Nanobody mutations against a STAS/SEC14 domain-containing protein

The target is a STAS/SEC14 domain-containing protein from Planococcaceae.

Target sequence: MLSFFTSKDEQTFAIEVEGKVTKDDLKKFDNVVFEKFRNDQKFNVYAVIGDIDTPTAGAMFEELAIDAKRWSQYNKLAVVSEKDWLDKVSGALDKLPGVQAKHFPMDQMEAAWDWIKER

Starting nanobody, numbered sequentially along the chain: EVQLVESGGGLVQPGGSLRLSCAASGFDLLFAGNIHWVRRAPGKGEELVARINVLDDSTYYADSVKGRFTISADISKNTAYLQMNSLRVEDTAVYYCARADGFGGDWDNIDYFDHWGQGTLVTVSS

In silico complex, binder last:
């Protein structure tokens, strides 16, 4: 399940990801982005990732990495989770052109917001 | 384009060793989550030999190969490996690497693998 919650930054989508996640969930996220940001505006994502199966997590981030038209709009991806294996995922995403990605443990949620807001 | 390319097969005597490689291109191996080795022996169906989850390093091995085969992955080279030791005649097969659809939920089911390599032949013979 992918859910939105109140963001601390007007150019950042705040989402929570937990349990079963589908391609339709990713499509819903994409539609919300289209409604809020024009195609020429950059945005950040603050994602809190709970219990999710690792193959599904990989597939989610692969869909992000494949969507080349969306990359030009992505700026920072903060990944907040207790799952230490997200360090590997964030490191791979950080290599994408124009994207910064970083993993934060759950006790560093405010540090993740501070990082999102840095210039 | 998503591609998996196996290499390292060949003719080997019983008791010998081979290392198979699965080079991925068109995607980051990390995002596949699970990478599988499947073998098809002459006149036989497909057998899941081994799997590694690249995110959390968990593994699976078929009972027939436990203790003899080791699966691994090197993310920096975008390549998975199958080290095969103490080879037996019954290990003779075409070996494929494959990945599953991460949204499918049945990630070790061969019927749901969405990308396959061309295979590499391993022949174990005296």
């Amino acid at each position: 399940m992918l859910s939105f919650f109140t963001s601390k930054d007007e150019q950042t989508f705040a989402i929570e990801v937990e349990g079963k996640v589908t391609k339709d969930d990713l499509k819903k996220f994409d539609n919300v982005v289209f409604e809020k940001f024009r195609n020429d505006q950059k945005f950040n994502v603050y994602a809190v990732i709970g219990d999710i199966d690792t193959p599904t997590a990989g597939a989610m981030f692969e869909e992000l990495a494949i969507d080349a038209k969306r990359w030009s709009q992505y700026n920072k991806l903060a990944v907040v989770s207790e799952k230490d294996w997200l360090d590997k995922v964030s490191g791979a995403l950080d290599k994408l052109p124009g994207v910064q990605a970083k993993h934060f443990p759950m006790d560093q949620m405010e540090a993740a917001w501070d990082w999102i807001k840095e210039r | 384009e998503v591609q998996l390319v196996e290499s390292g097969g060949g003719l080997v005597q019983p008791g010998g060793s081979l290392r198979l490689s699965c080079a991925a291109s068109g995607f980051d191996l990390l995002f596949a989550g699970n990478i599988h080795w499947v073998r098809r022996a002459p006149g036989k169906g497909e057998e899941l030999v081994a799997r590694i989850n690249v995110l959390d390093d968990s593994t699976y091995y078929a009972d027939s190969v436990k203790g003899r085969f080791t699966i691994s992955a090197d993310i920096s080279k975008n390549t998975a490996y199958l080290q095969m030791n103490s080879l037996r005649v019954e290990d003779t097969a075409v070996y494929y690497c494959a990945r599953a659809d991460g949204f499918g939920g049945d990630w070790d089911n061969i019927d749901y693998f969405d990308h396959w390599g061309q295979g590499t032949l391993v022949t174990v013979s005296s």

All structures and binding effects here are computed predictions, not measurements.

1. The first candidate is R99K, in CDR3, where the arginine forms a salt bridge with target E62. For this mutant, predicted binding is diminished, and the starting sequence remains the working design. The model finds no reliable placement for it. Lysine keeps the charge, so arginine's reach or its forked guanidinium group probably matters too.

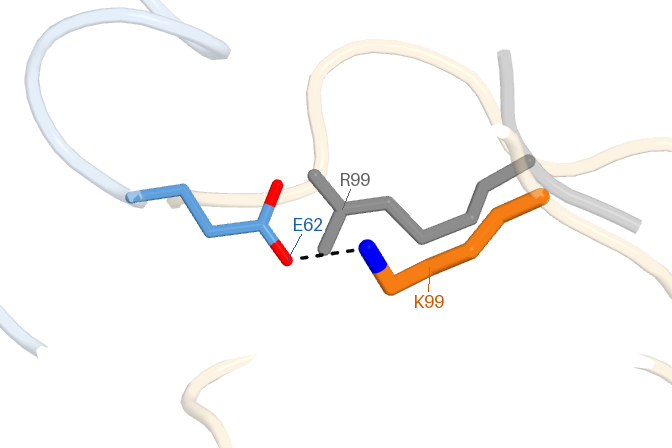
R99K beside target E62, with the old side chain in gray, the new one in orange and target residues in blue. In every panel, a dashed line is a polar contact in that particular model; the discussion ignores those that don't recur across predictions.

2. L30V shortens a CDR1 leucine that rests against target K88. The modelled interface after L30V is plausibly much more stable, and this becomes the working design. Valine still meets K88, binder L55 and I75 now join it, and binder F31 gains a backbone hydrogen bond with target A59. The smaller side chain may let the loops settle better, although binder D57 loses its salt bridge to K88.

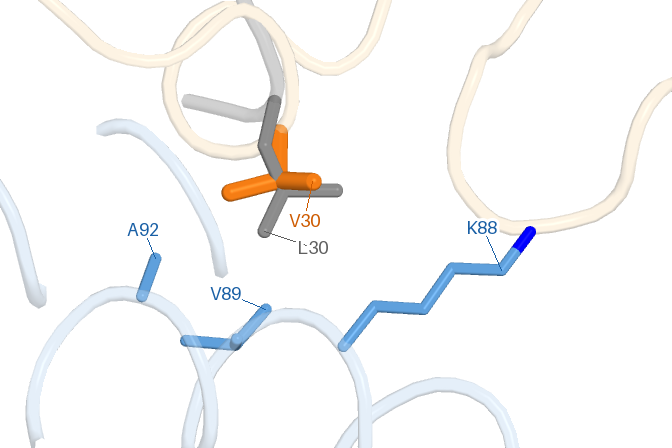
L30V with target K88, V89 and A92.

3. W107F puts a smaller aromatic ring in CDR3, where tryptophan lies against target D53 and P55. Predicted binding goes up, and the mutation is carried forward. Phenylalanine keeps both partners, while binder F31, N53 and F103 add contacts with target A65, T54 and E63, respectively. The backbone bond to A59 is lost, but a single ring seems to fit better overall.

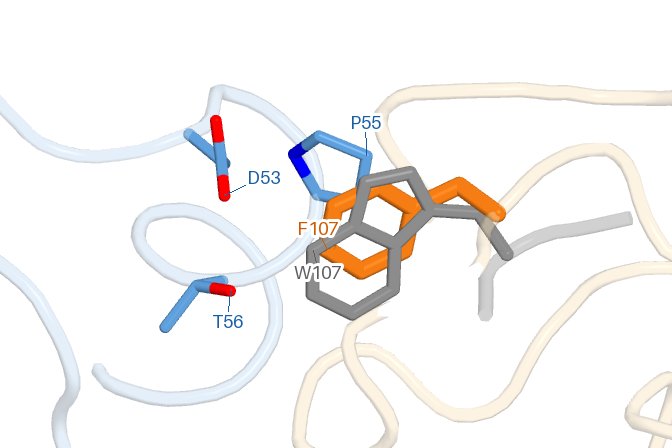
W107F with target D53, P55 and T56.

4. A32R+F107P changes a CDR1 alanine that grazes target P55, along with the ring covering target D53 and P55. The computed verdict is sharply reduced binding. Binder R32 reaches target A59 and forms a salt bridge with E62, but P107 makes no lasting contact. Losing the ring is a plausible cause, though the two mutations cannot be separated here.

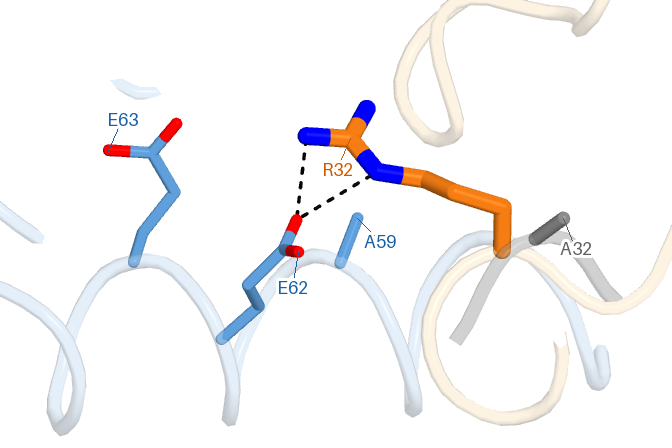
A32R with target A59, E62 and E63.

5. F31V replaces a CDR1 ring nestled among the target's helical residues F61, E62, A65, V89, A92 and L93. By prediction, it is likely a major setback. Valine touches only target G58 and E62, and appears too short to reach the hydrophobic patch around V89, A92 and L93.

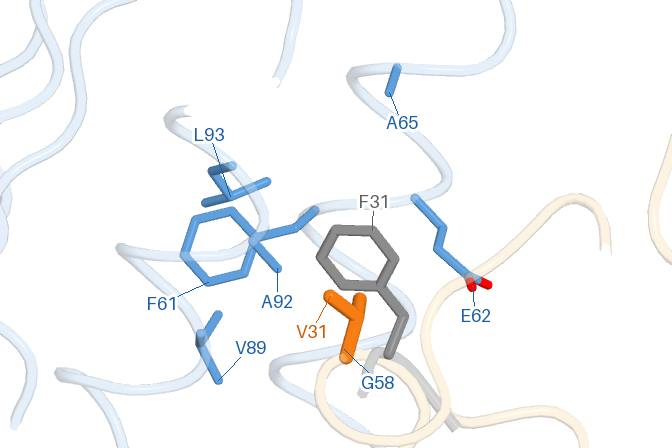
F31V with target G58, F61, E62, A65, V89, A92 and L93.

6. F27H puts a more polar ring at a CDR1 position that only brushes target E62. The mutant's predicted binding is greatly diminished, and no convincing complex emerges. So faint a contact does not explain the result; F27 may instead support the shape of its own loop.

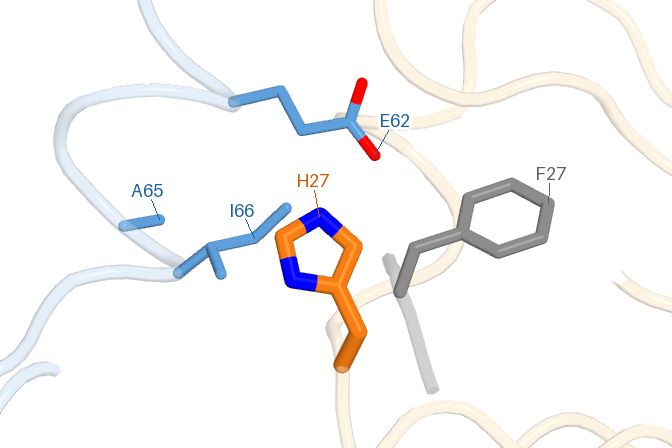
F27H with target E62, A65 and I66.

7. R99Y exchanges the arginine paired with target E62 for a neutral aromatic. The interface after R99Y is predicted to be far less stable, and the binder cannot be placed with confidence. Tyrosine can donate a hydrogen bond but cannot form a salt bridge, which probably accounts for the loss.

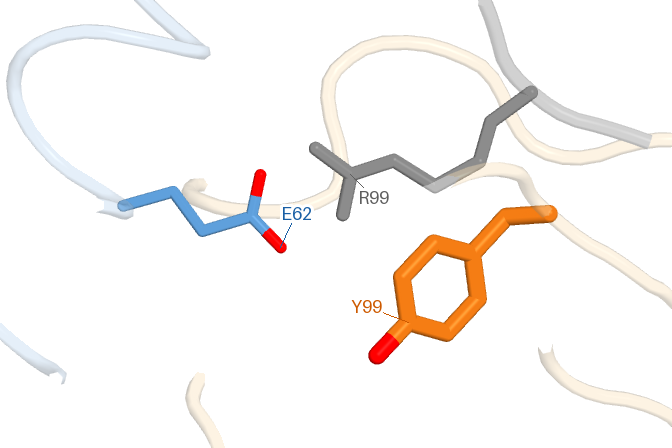
R99Y with target E62.

8. N34Y+D56Q enlarges two residues on the fringe of the interface: N34 in CDR1 skims target P55, and D56 in CDR2 skims target T54 and W85. Computed binding goes up, so both join the working design. Y34 now sits against P55, Q56 leans on T54 and W85, and binder F31 regains its backbone bond to target A59, although binder V30 and V54 let go of target K88. The longer side chains may close gaps, but neither can be credited alone.

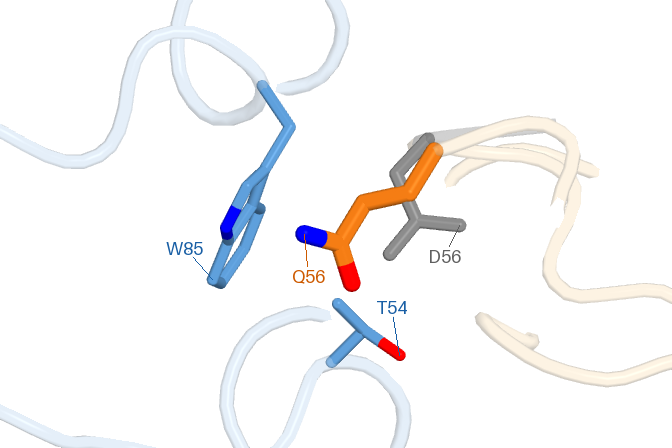
D56Q with target T54 and W85.

9. F31I replaces the phenylalanine that now contacts target G58, E62, V89, A92 and L93 and bonds through its backbone to A59. The predicted verdict is severely reduced binding, with no trustworthy arrangement to inspect. As with valine, being hydrophobic seems insufficient, perhaps because a beta-branched chain cannot fill the space of a flat ring.

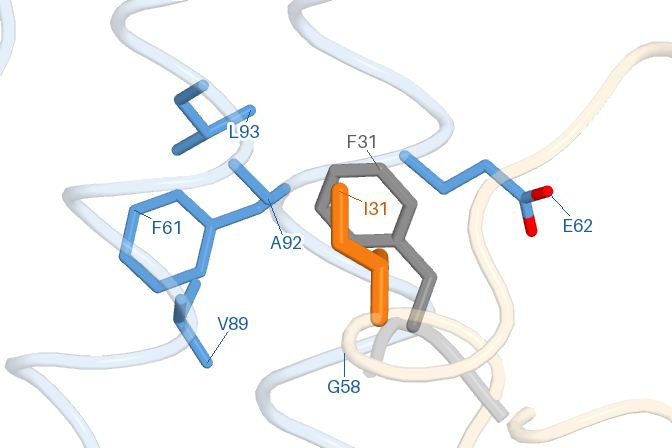
F31I with target G58, F61, E62, V89, A92 and L93.

10. F107I swaps the ring over target D53 and P55 for a branched aliphatic chain. In the model, this is likely a large setback. Isoleucine hardly reaches P55, and the backbone bond from binder F31 to target A59 disappears. Aromatic faces stack well on proline, which could explain why phenylalanine and tryptophan both hold this contact.

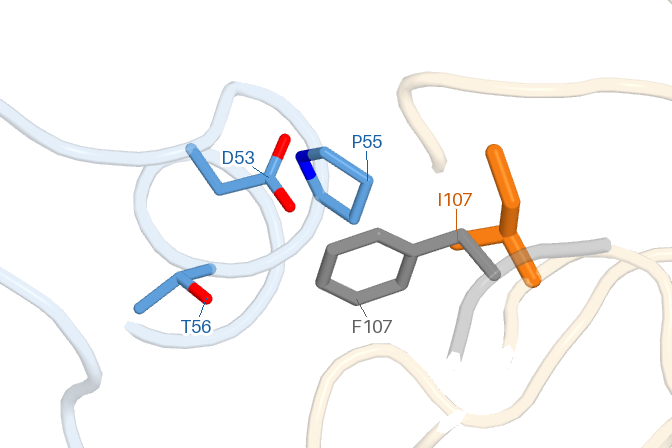
F107I with target D53, P55 and T56.

11. F31L puts leucine in place of the ring spanning target G58, E62, V89, A92 and L93. For this mutant, expected binding is strongly diminished. Leucine retains only the E62 contact. It has no beta branch, so the problem shared by all three aliphatic replacements is more probably the loss of the ring's length and surface.

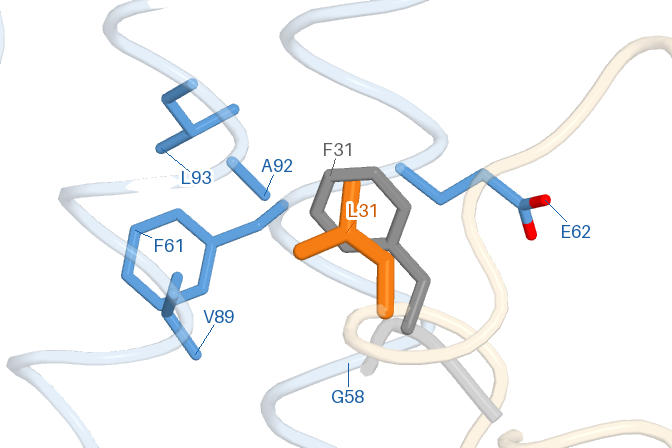
F31L with target G58, F61, E62, V89, A92 and L93.

12. D28S+R99K alters a CDR1 aspartate in marginal contact with target A92, together with the arginine that pairs with target E62. The computed interface is plausibly far less stable, and no dependable binding mode appears. R99K is unfavorable alone in the starting design, so it probably contributes; the share due to D28S is unknown.

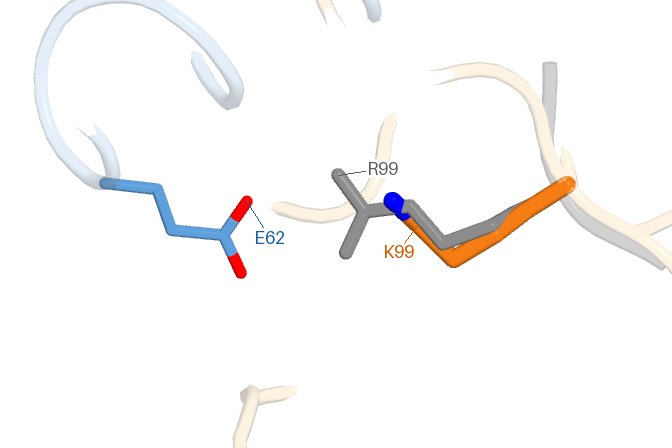
R99K with target E62, the variant laid onto the earlier design's pose.

13. N53V replaces a CDR2 asparagine that both touches and hydrogen bonds to target T54. Predicted binding goes down steeply, and the binder's placement becomes uncertain. Valine is similar in size but its side chain cannot hydrogen bond, which suggests that this threonine needs a polar partner here.

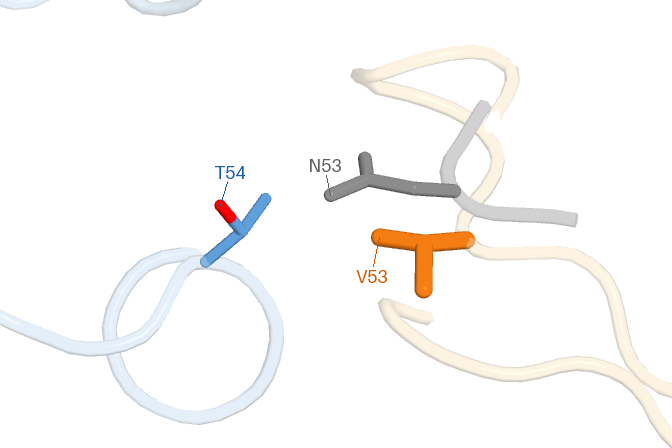
N53V with target T54.

14. V30E+G102I adds a charge where valine meets target V89, and bulk at a CDR3 glycine whose backbone hydrogen bonds to target T56. The modelled verdict is greatly reduced binding, without a credible complex. Glutamate may be poorly suited to the nonpolar surface, or isoleucine may crowd the backbone contact, or both.

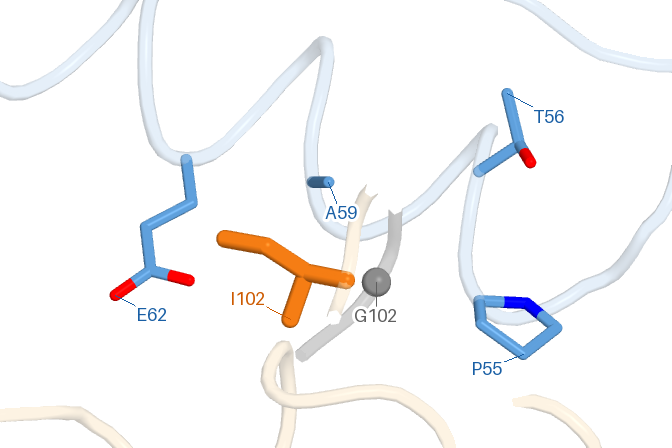
G102I with target P55, T56, A59 and E62.

15. L55F+F107S enlarges a CDR2 leucine lying against target T54, W85, K88 and V89, and removes the ring on target D53 and P55. The pair is likely a setback for predicted binding. The nanobody docks differently, with F55 against target L2, S3, F4, K28, F29 and V32, and S107 without a steady partner. Because the whole binder moves, these contacts say little about whether F55 suits the original site.

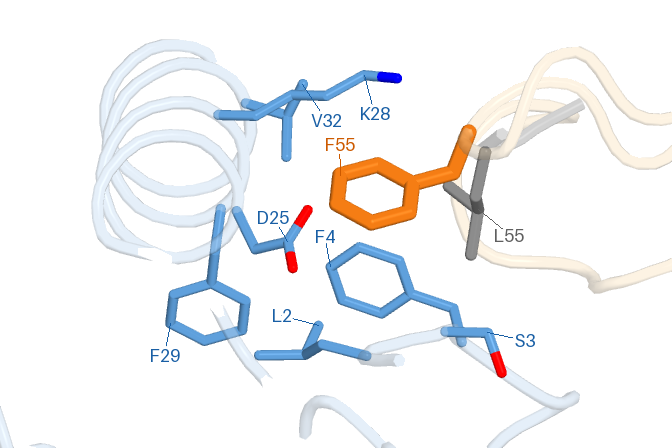
L55F with target L2, S3, F4, D25, K28, F29 and V32, the old binder laid onto the new pose.

16. Q56L+F107D removes the amide beside target T54 and W85 and replaces the ring on target D53 and P55 with an acid. The mutant's computed binding is heavily diminished, and it has no well-defined position on the target. D107 gives up the stacking surface and may repel target D53, while the effect of Q56L alone stays unresolved.

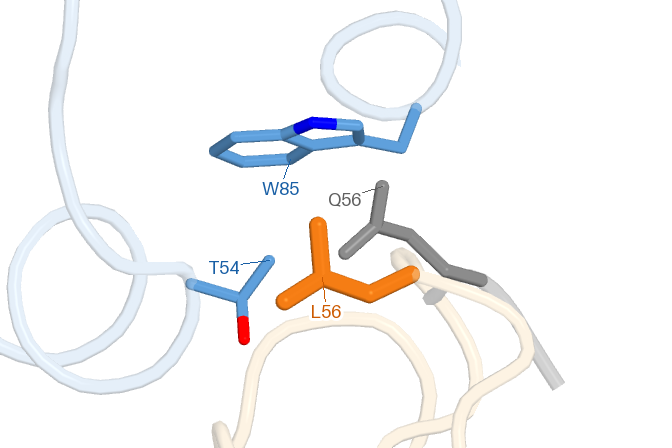
Q56L with target T54 and W85, the variant laid onto the earlier design's pose.

17. G102S adds a small polar side chain to the glycine whose backbone bonds to target T56. The interface after G102S is expected to be much less stable, and the model offers no reliable complex. Even serine may be too large here, or the loop may need backbone angles that favor glycine; either would also fit the candidate containing G102I.

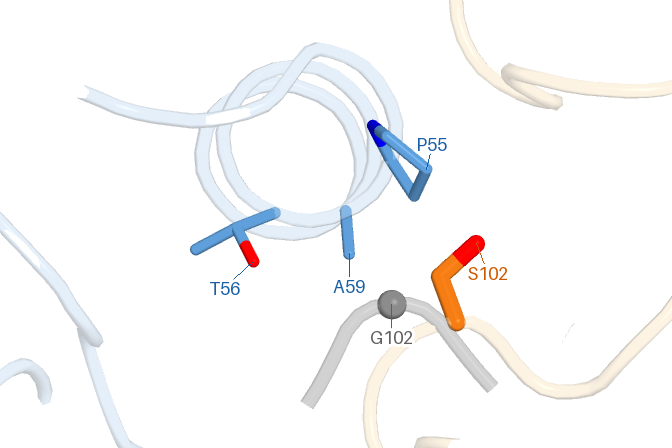
G102S with target P55, T56 and A59.

The best design overall is candidate 8, which carries L30V+N34Y+D56Q+W107F. It is predicted to bind far better than the start, with moderate confidence in the modelled interface.

Final sequence: EVQLVESGGGLVQPGGSLRLSCAASGFDLVFAGYIHWVRRAPGKGEELVARINVLQDSTYYADSVKGRFTISADISKNTAYLQMNSLRVEDTAVYYCARADGFGGDFDNIDYFDHWGQGTLVTVSS

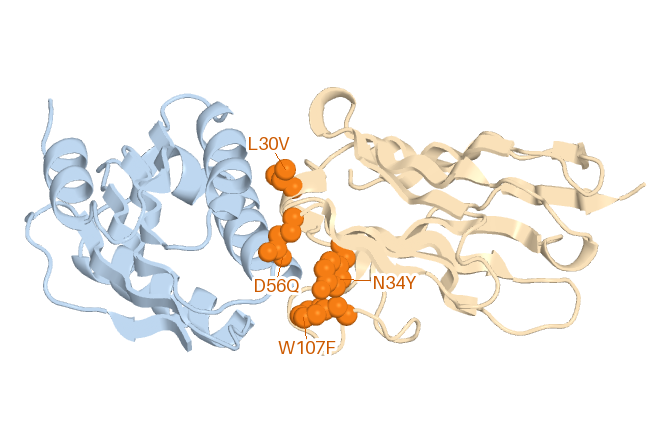
The whole final complex, with the target in pale blue, the binder in pale orange and side chains that differ from the start as orange spheres.

For this target, the predictions favor phenylalanine at binder position 31, between the helices bearing target E62 and V89, and at 107, against target D53 and P55. They also favor three polar links: binder R99 to target E62, N53 to target T54, and the G102 backbone to target T56. Around these, the binder does better with a compact valine at 30 and with Y34 and Q56 as a pair. Binder L55, near target W85, and F103, near target L26 and M60, add hydrophobic contact, though neither is varied alone. The changes to avoid, on these predictions, are aliphatic replacements at 31, loss of the ring at 107, lysine or tyrosine at 99, valine at 53, a side chain at 102, and histidine at 27, even though that position makes little direct contact.